# A nanobody on the helices and loops of a HAD hydrolase

The surface covered by this nanobody lay on a hydrolase of the HAD superfamily from Actinomycetes. It ran from a patch of helices across a loop to the start of a strand, mixing alanines and larger nonpolar side chains with glutamates and aspartates. Nothing here was measured in a lab: the structures were predicted, and each effect was judged by a computed score for the interface.

Target sequence: MQSEGSANRVVFWDFDGTLARRRGMWSGALVDALALLGPTTVTAEDLKPGLADGFPWHRPDEVVEVTDATGWWQRLAPVLVRAYRAAGVPAKSAHAAAARVATQFYRADAWELIDGATAALGLTRENGYRNVILSNHGPELAELVAALGLDRWIDLVITSALVGAEKPNPRIFRHALRVSDAGSDCWMVGDNPAADVQGARAVGIRAILADGAYADARGVTVVEAAHQIVGRSGSSSGPGHVRMRDGIADA

Starting nanobody: QVQLVESGGGLVQPGGSLRLSCAASGFIFGVSAMTWVRQAPGKGPEWIAVIKADGSIYRTDSTKGRFTISRDNAKNTLYLQMTSLKPEDTALYYCAKVLILRGEGKIDYRGPGTQVTVSS

Computed backbone of the complex, before any changes:
Amino acid sequence: MQSEGSANRVVFWDFDGTLARRRGMWSGALVDALALLGPTTVTAEDLKPGLADGFPWHRPDEVVEVTDATGWWQRLAPVLVRAYRAAGVPAKSAHAAAARVATQFYRADAWELIDGATAALGLTRENGYRNVILSNHGPELAELVAALGLDRWIDLVITSALVGAEKPNPRIFRHALRVSDAGSDCWMVGDNPAADVQGARAVGIRAILADGAYADARGVTVVEAAHQIVGRSGSSSGPGHVRMRDGIADA
Amino acid sequence: QVQLVESGGGLVQPGGSLRLSCAASGFIFGVSAMTWVRQAPGKGPEWIAVIKADGSIYRTDSTKGRFTISRDNAKNTLYLQMTSLKPEDTALYYCAKVLILRGEGKIDYRGPGTQVTVSS
Repeated sequence: MQSEGSANRVVFWDFDGTLARRRGMWSGALVDALALLGPTTVTAEDLKPGLADGFPWHRPDEVVEVTDATGWWQRLAPVLVRAYRAAGVPAKSAHAAAARVATQFYRADAWELIDGATAALGLTRENGYRNVILSNHGPELAELVAALGLDRWIDLVITSALVGAEKPNPRIFRHALRVSDAGSDCWMVGDNPAADVQGARAVGIRAILADGAYADARGVTVVEAAHQIVGRSGSSSGPGHVRMRDGIADA
Repeated sequence: QVQLVESGGGLVQPGGSLRLSCAASGFIFGVSAMTWVRQAPGKGPEWIAVIKADGSIYRTDSTKGRFTISRDNAKNTLYLQMTSLKPEDTALYYCAKVLILRGEGKIDYRGPGTQVTVSS
């Protein structure tokens, strides 16, 4: 337990549908990977049924041993192959396409920022909050965050792949609190009512539902969420922003 | 298995040029920031330049524009074009995968390096 007088003010942000979204999400990435092998008539809709189960976030009560990125993708590969096979892709092509999915899913030009994302992150940062990404995601999320230009606003990236637990499991939220040195002034902003909002509240983190990419969510914009957060704190503070040129660490 | 394998080093006379290559595998090269670092005998590591996934480049003053970092994402390869080489450029040169957060870079993985020796 950290001292309450020295602890950080933190906003935890979901990524998918809150700060950014990928064209077609996983099924789109599988189509993109298959298309590298040649023309295809397989659609994202053909692939969705095979992707409805088998991902770590489909069993969020399970805690798994953390491996490296290669190990994580190796564990996922059978799910990807089965999704291709269920859509009628022959075995050889299914394995070849599955081997390319990681690169396609994390290709930065397939992602776009949610409107207002940088403004929201800027507002909370300028008011003394550390911004931390907390997401059920693959191992390469931090690289994607930097490739999308969000790195200057984000103090820490927490991806479930590198924790071994998925939202709404309390273990990932408790991990997030610990590694961010978060005090009582902390918030979760996300577009998933169960994973983000209920998950955060179950461990005592205040939460705001964001209006996301998913049609059935009813929330506020990320800019509105940022205004609610900074308005309740009642103060504006100006933490120093590290200059872009300062980032080279020793080897 | 992250692997970074440098090549193109060797012995060169002052005023000469070399092009270093770094072949990358085991990670998503096209989304990753990459760097060249050199370490001369008895000295600490010195960052030369960082190239981000979008092609933007962050350079140190130490080479005064004589070295150019570049990347080919289709070949998963990082390059360092070195010109007007001087004896003080003698060092072990290695490439590395960089994690950037809040404008700060940290080395995630590095290669074993390739030796560059500038001597008459």

Numbering runs sequentially along each chain, not by an antibody scheme. Each candidate was built on, and compared with, the best design so far, called the reference. Every mutation was in the nanobody.

## The CDR loops and the helical patch

The first candidate carried Ala53→Val in CDR2, where alanine grazed the target's Ala147. It scored far below the reference and could not be placed reliably on the target. A branched side chain may have been too bulky so near the helix.

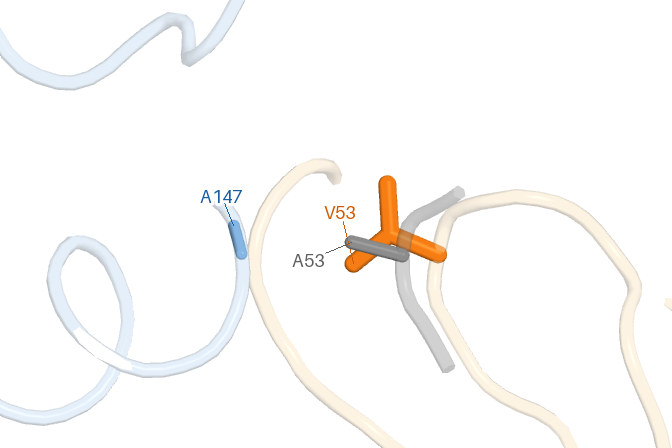
Ala53→Val beside target Ala147, with the old side chain in gray, the new one in orange and the target in blue. Each close-up shows one of several predicted models, with close polar atoms joined by dashes; the discussion ignores those that don't recur across predictions.

Gly26→Ile changed a CDR1 glycine that lightly touched the target's Thr70. Predicted binding was sharply reduced, and the binding mode became uncertain. So faint a contact explains little, though the loop may have needed glycine's backbone freedom.

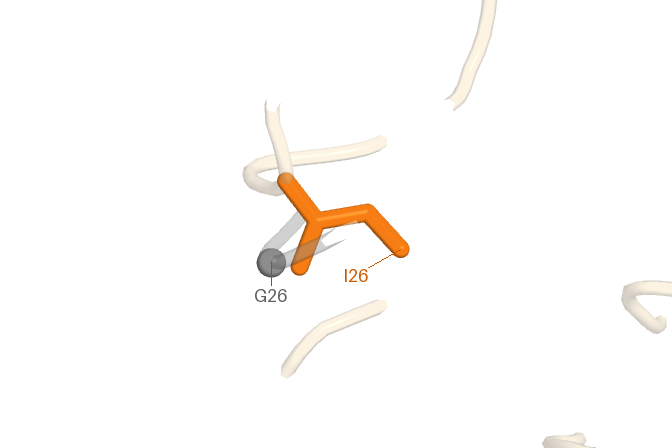
Gly26→Ile, with no target residue near enough to draw.

Ile28→Glu in CDR1 came with Leu99→Phe in CDR3. Ile28 had nestled among target Ala102, Thr103, Tyr106 and Glu140, while Leu99 lay against target Glu143. The pair was computed to be very unfavorable, yielding no dependable complex. A carboxylate beside Glu140 is a plausible cause, but neither mutation was tested alone.

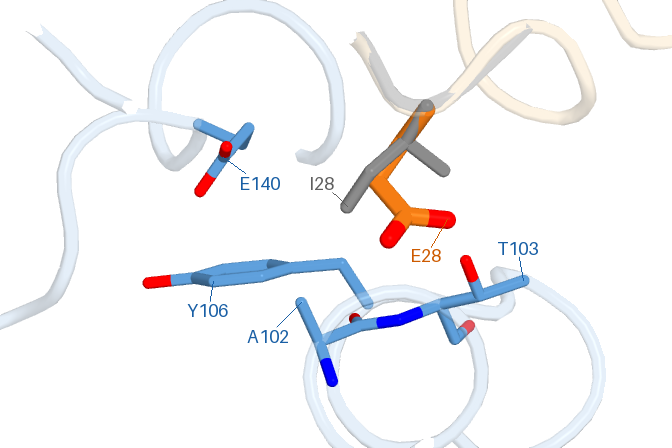
Ile28→Glu overlaid on the reference pose, with target Ala102, Thr103, Tyr106 and Glu140.

## CDR3 and the acidic stretch

Lys97→Asn and Gly103→Val were tried together. Lys97 had formed a salt bridge with target Glu143, and Gly103 had brushed the target's Asp151, Arg152 and C-terminal tail. This candidate was far inferior by the score. Its placement was unresolved, and either the lost charge or the added bulk could have contributed.

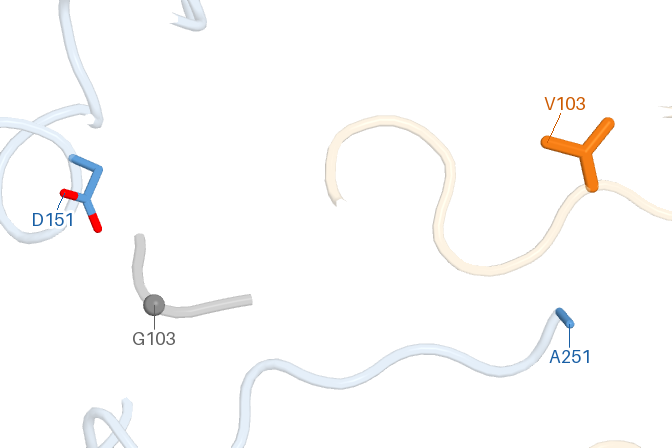
Gly103→Val overlaid on the reference pose, with target Asp151 and Ala251.

Lys106→Phe replaced a CDR3 lysine with no lasting target contact. The result was expected to be a much weaker binder, with no clear docking position. The contacts did not explain this loss.

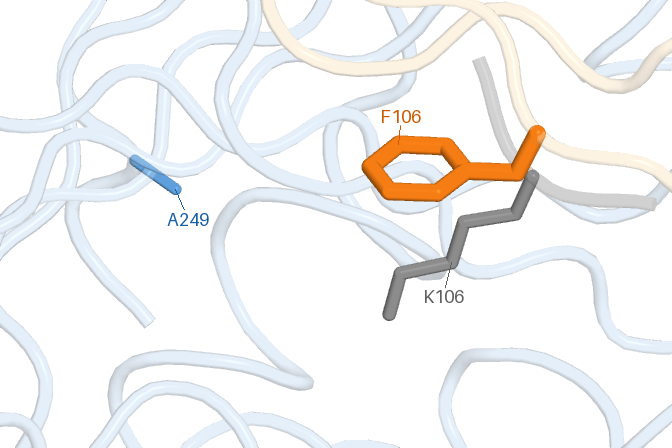
Lys106→Phe with target Ala249.

The next candidate combined Ser32→Asn in CDR1 with Arg102→Tyr in CDR3. Ser32 had only skimmed target Glu143. Arg102 had made a salt bridge to target Asp155 and a backbone hydrogen bond to target Asp151, while sitting near the target's like-charged Arg125. Predicted binding fell steeply, and no reliable arrangement emerged. Losing the salt bridge may have mattered, although the two effects could not be separated.

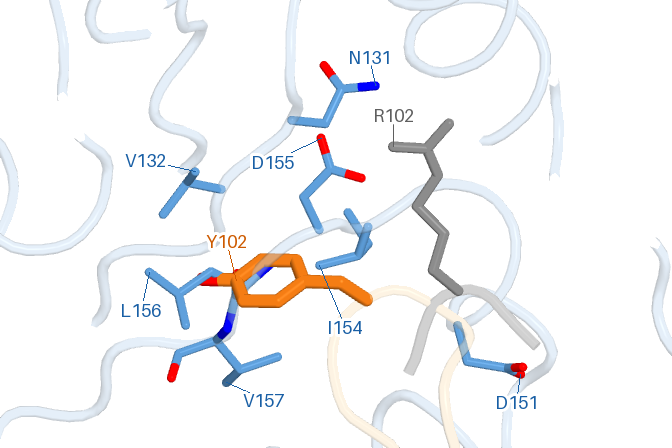
Arg102→Tyr overlaid on the reference pose, near target Asp151, Ile154 and Asp155.

Gly103→Leu, on its own, altered the glycine lying just within reach of target Asp151 and Arg152. It scored far below the reference, without a trustworthy bound structure. Leucine may have crowded the surface or restricted a bend in CDR3.

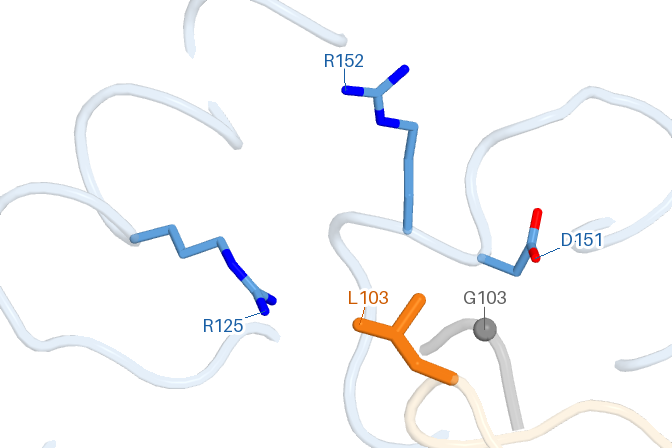
Gly103→Leu with target Arg125, Asp151 and Arg152.

Lys97→Asn was then tested singly, replacing the lysine paired with target Glu143. It was computed to be strongly unfavorable even with Gly103 intact. The complex was poorly defined, probably because a short, neutral amide could not stand in for the salt bridge.

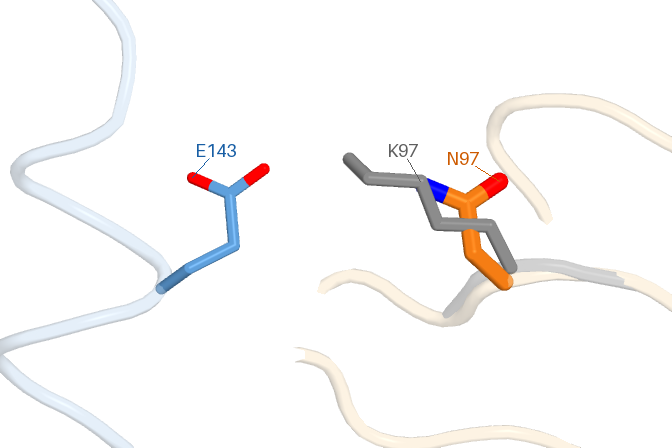
Lys97→Asn overlaid on the reference pose, with target Glu143.

## From the C-terminal tail back to the helices

Tyr58→Thr in CDR2 was paired with Gly105→Tyr in CDR3. Tyr58 had rested on Ile248 in the target's tail, whereas Gly105 had no regular partner. The candidate was inferior by the score. The nanobody shifted, moving its Arg102 away from target Arg125, and neither new residue held a contact. Lost packing or a stiffer CDR3 could have been responsible.

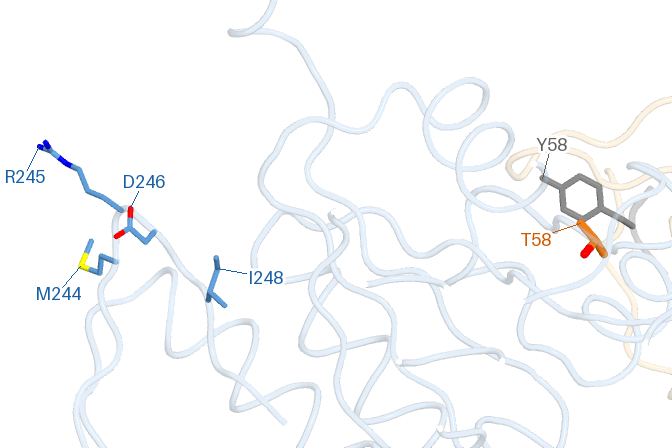
Tyr58→Thr with target Met244, Arg245, Asp246 and Ile248.

Leu99→Tyr and Gly103→Ser changed the leucine against target Glu143 and the glycine near target Asp151. Predicted binding was greatly reduced, so the starting design remained the reference. No convincing complex formed, perhaps because one or both sites lacked room for a larger residue.

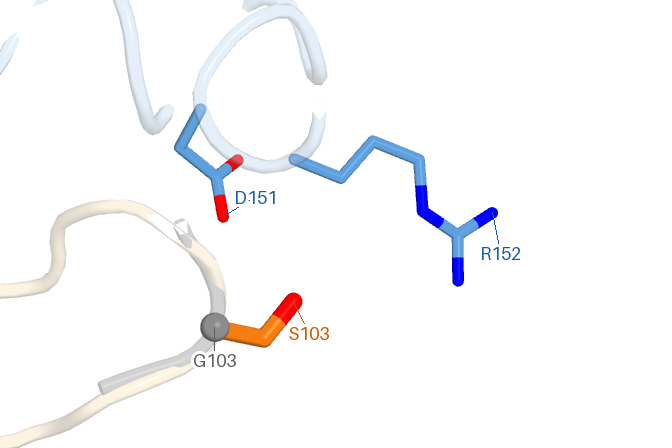
Gly103→Ser with target Asp151 and Arg152.

Val31→Ile in CDR1 came with Asp108→Gln in CDR3. Val31 had touched target Glu143 and Leu144, and Asp108 had held its negative charge close to that same glutamate. This candidate scored above the reference and replaced it. In a shifted pose, Ile31 met target Tyr106, Glu143 and Ala147, and Gln108 only grazed Glu143. The nanobody's Lys97 lost its packing against Glu143 but kept the salt bridge. Relief of charge repulsion and fuller nonpolar packing were both plausible reasons, and neither was isolated.

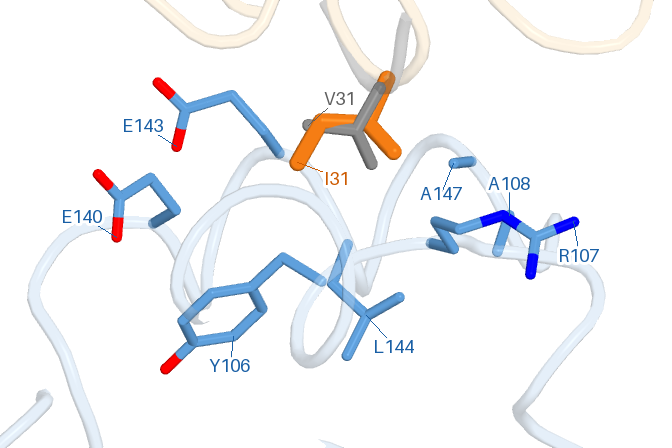
Val31→Ile among target residues including Tyr106, Glu143, Leu144 and Ala147.

Lys52→Arg exchanged the CDR2 residue that formed a salt bridge with target Asp151. Predicted binding was improved, and the mutation was carried forward. The pose adjusted and the bridge persisted. Arginine's longer reach and broad guanidinium group may have met the carboxylate at a better angle.

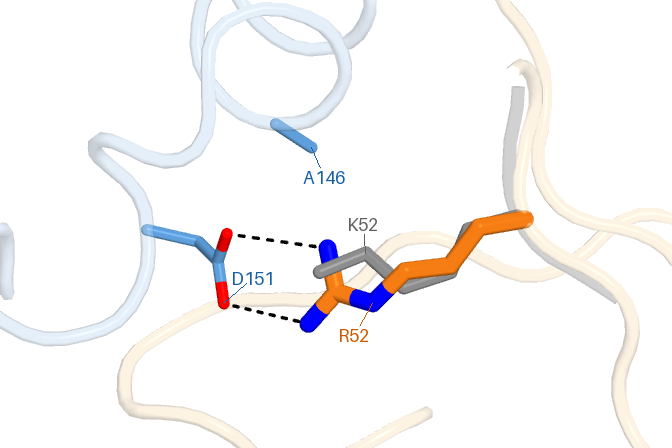
Lys52→Arg with target Ala146 and Asp151.

Ile28→Tyr and Ile31→Arg altered both CDR1 isoleucines, which shared target Tyr106 and covered the helical surface around it. The candidate was expected to be a far weaker binder, and its position on the target was uncertain. This patch seemed to prefer compact aliphatic side chains, though either mutation might have caused the loss.

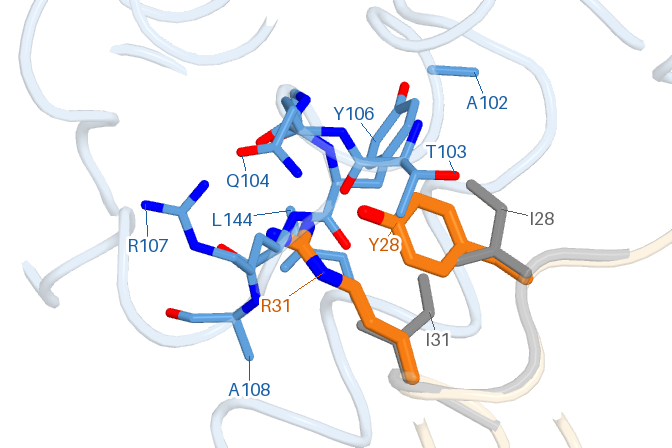
Ile28→Tyr and Ile31→Arg overlaid on the reference pose, near target Ala102, Thr103, Tyr106 and Leu144.

## The CDR3 tip around target Asp151

Leu101→Arg was combined with Gly103→Glu. Leu101 had lain against target Ile154 and Asp155, and Gly103 had skimmed target Asp151 and Arg152. The pair scored far below the reference. In the altered pose, Arg101 hydrogen-bonded to the backbone of Asp155, while Glu103 made a backbone hydrogen bond to Asp151 and a salt bridge with Arg152. These polar gains apparently did not repay the loss of leucine's packing or glycine's flexibility.

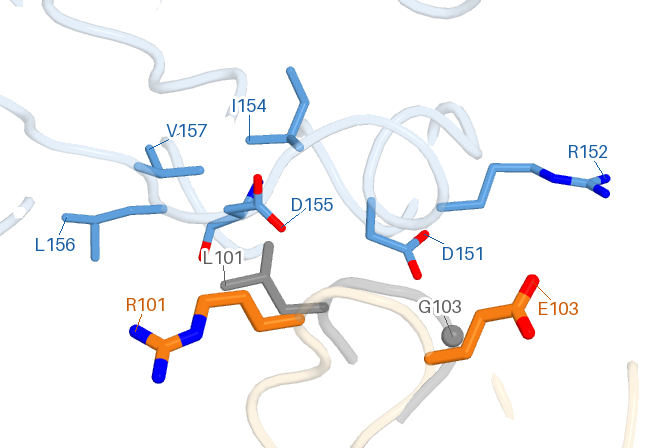
Leu101→Arg and Gly103→Glu near target Asp151, Arg152, Ile154 and Asp155.

Leu99→Trp enlarged a residue that now leaned on target Ala142. It was computed to be highly unfavorable. The nanobody moved and the tryptophan found no stable partner, suggesting that the ring did not fit. The earlier candidates with phenylalanine or tyrosine here were consistent with that reading.

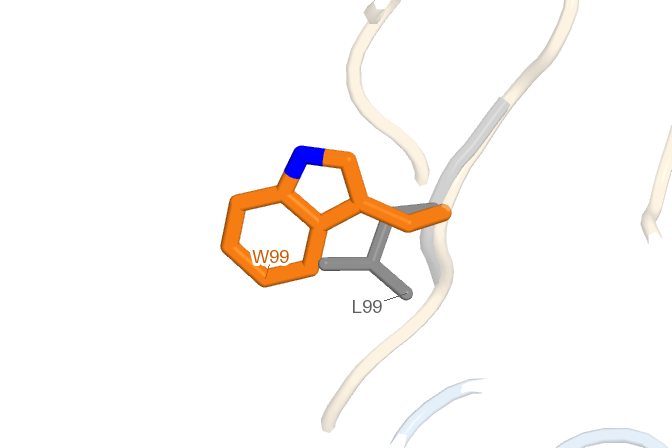
Leu99→Trp, with the old binder overlaid on the new pose and no target residue near enough to draw.

Leu101→Arg alone again replaced the leucine against target Ile154 and Asp155. Predicted binding was reduced, though less than with Gly103→Glu alongside, implying that the glutamate had added to the cost. After a shift, Arg101 merely brushed target Asp151, Asp155 and Leu156. The nanobody's Gly103 gained a backbone hydrogen bond to Asp151, but the lost nonpolar packing probably outweighed it.

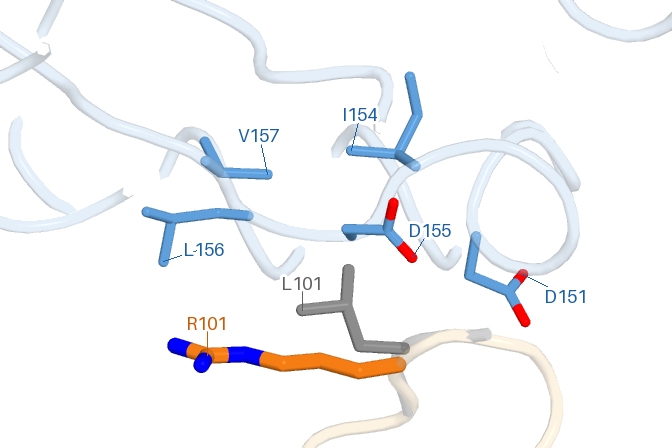
Leu101→Arg near target Asp151, Ile154, Asp155 and Leu156.

Ile100→Tyr changed a CDR3 residue that sat against target Asp151. The candidate was superior by the score and became the reference. Tyr100 kept that contact, and as the pose shifted, the nanobody gained others: Ala53 against target Ala147, Leu101 against target Leu156, and a hydrogen bond between the backbones of Gly103 and target Asp151. The flat ring may have helped the neighboring residues settle closer.

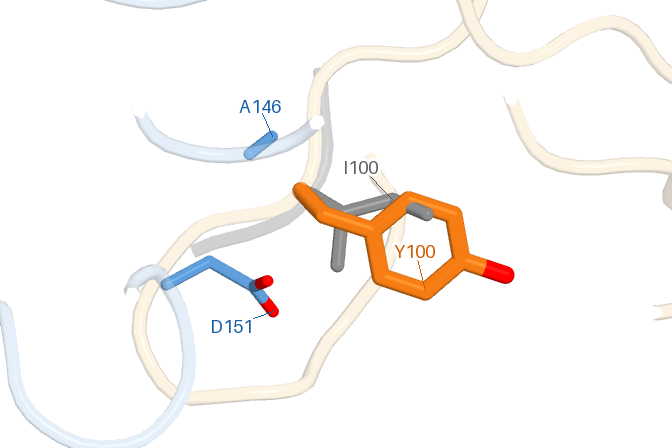
Ile100→Tyr with target Ala146 and Asp151.

## The whole interface

The best design carried Val31→Ile, Lys52→Arg, Ile100→Tyr and Asp108→Gln. It scored far above the starting nanobody, and its interface was predicted with confidence.

Final nanobody: QVQLVESGGGLVQPGGSLRLSCAASGFIFGISAMTWVRQAPGKGPEWIAVIRADGSIYRTDSTKGRFTISRDNAKNTLYLQMTSLKPEDTALYYCAKVLYLRGEGKIQYRGPGTQVTVSS

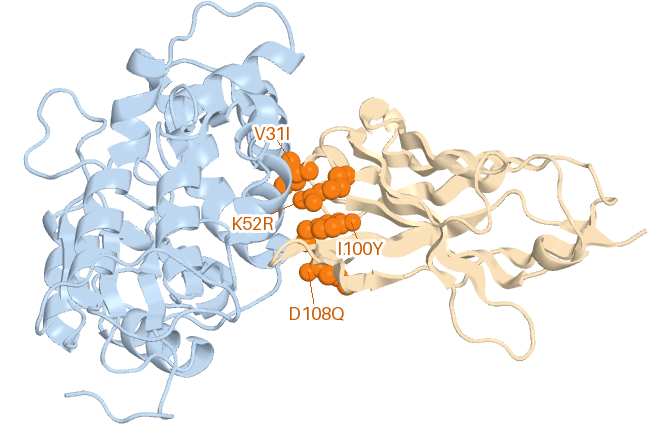
The final complex, with the target in pale blue, the nanobody in pale orange and side chains that differ from the start as orange spheres.

The predictions favored a binder that met the target's acids with positive charge: Lys97 for Glu143, Arg52 for Asp151 and Arg102 for Asp155. A neutral residue at binder position 108, near Glu143, fitted the same pattern.

Around those charges, they favored well-sized packing groups. The binder's Ile28 and Ile31 covered the patch around target Tyr106, Leu99 lay on target Ala142 and Glu143, Tyr100 on target Asp151, and Leu101 along target Ile154 to Leu156. Small residues were preferred at the binder's Gly26, Ala53 and Gly103, with the backbones of Arg102 and Gly103 bonding directly to the target's backbone.

By these predictions, the binder changes to avoid were added bulk at those small positions, an aromatic ring at 99, charge in place of the aliphatic contacts, and loss of Lys97. Phenylalanine in place of Lys106 was also disfavored, for reasons the interface did not reveal.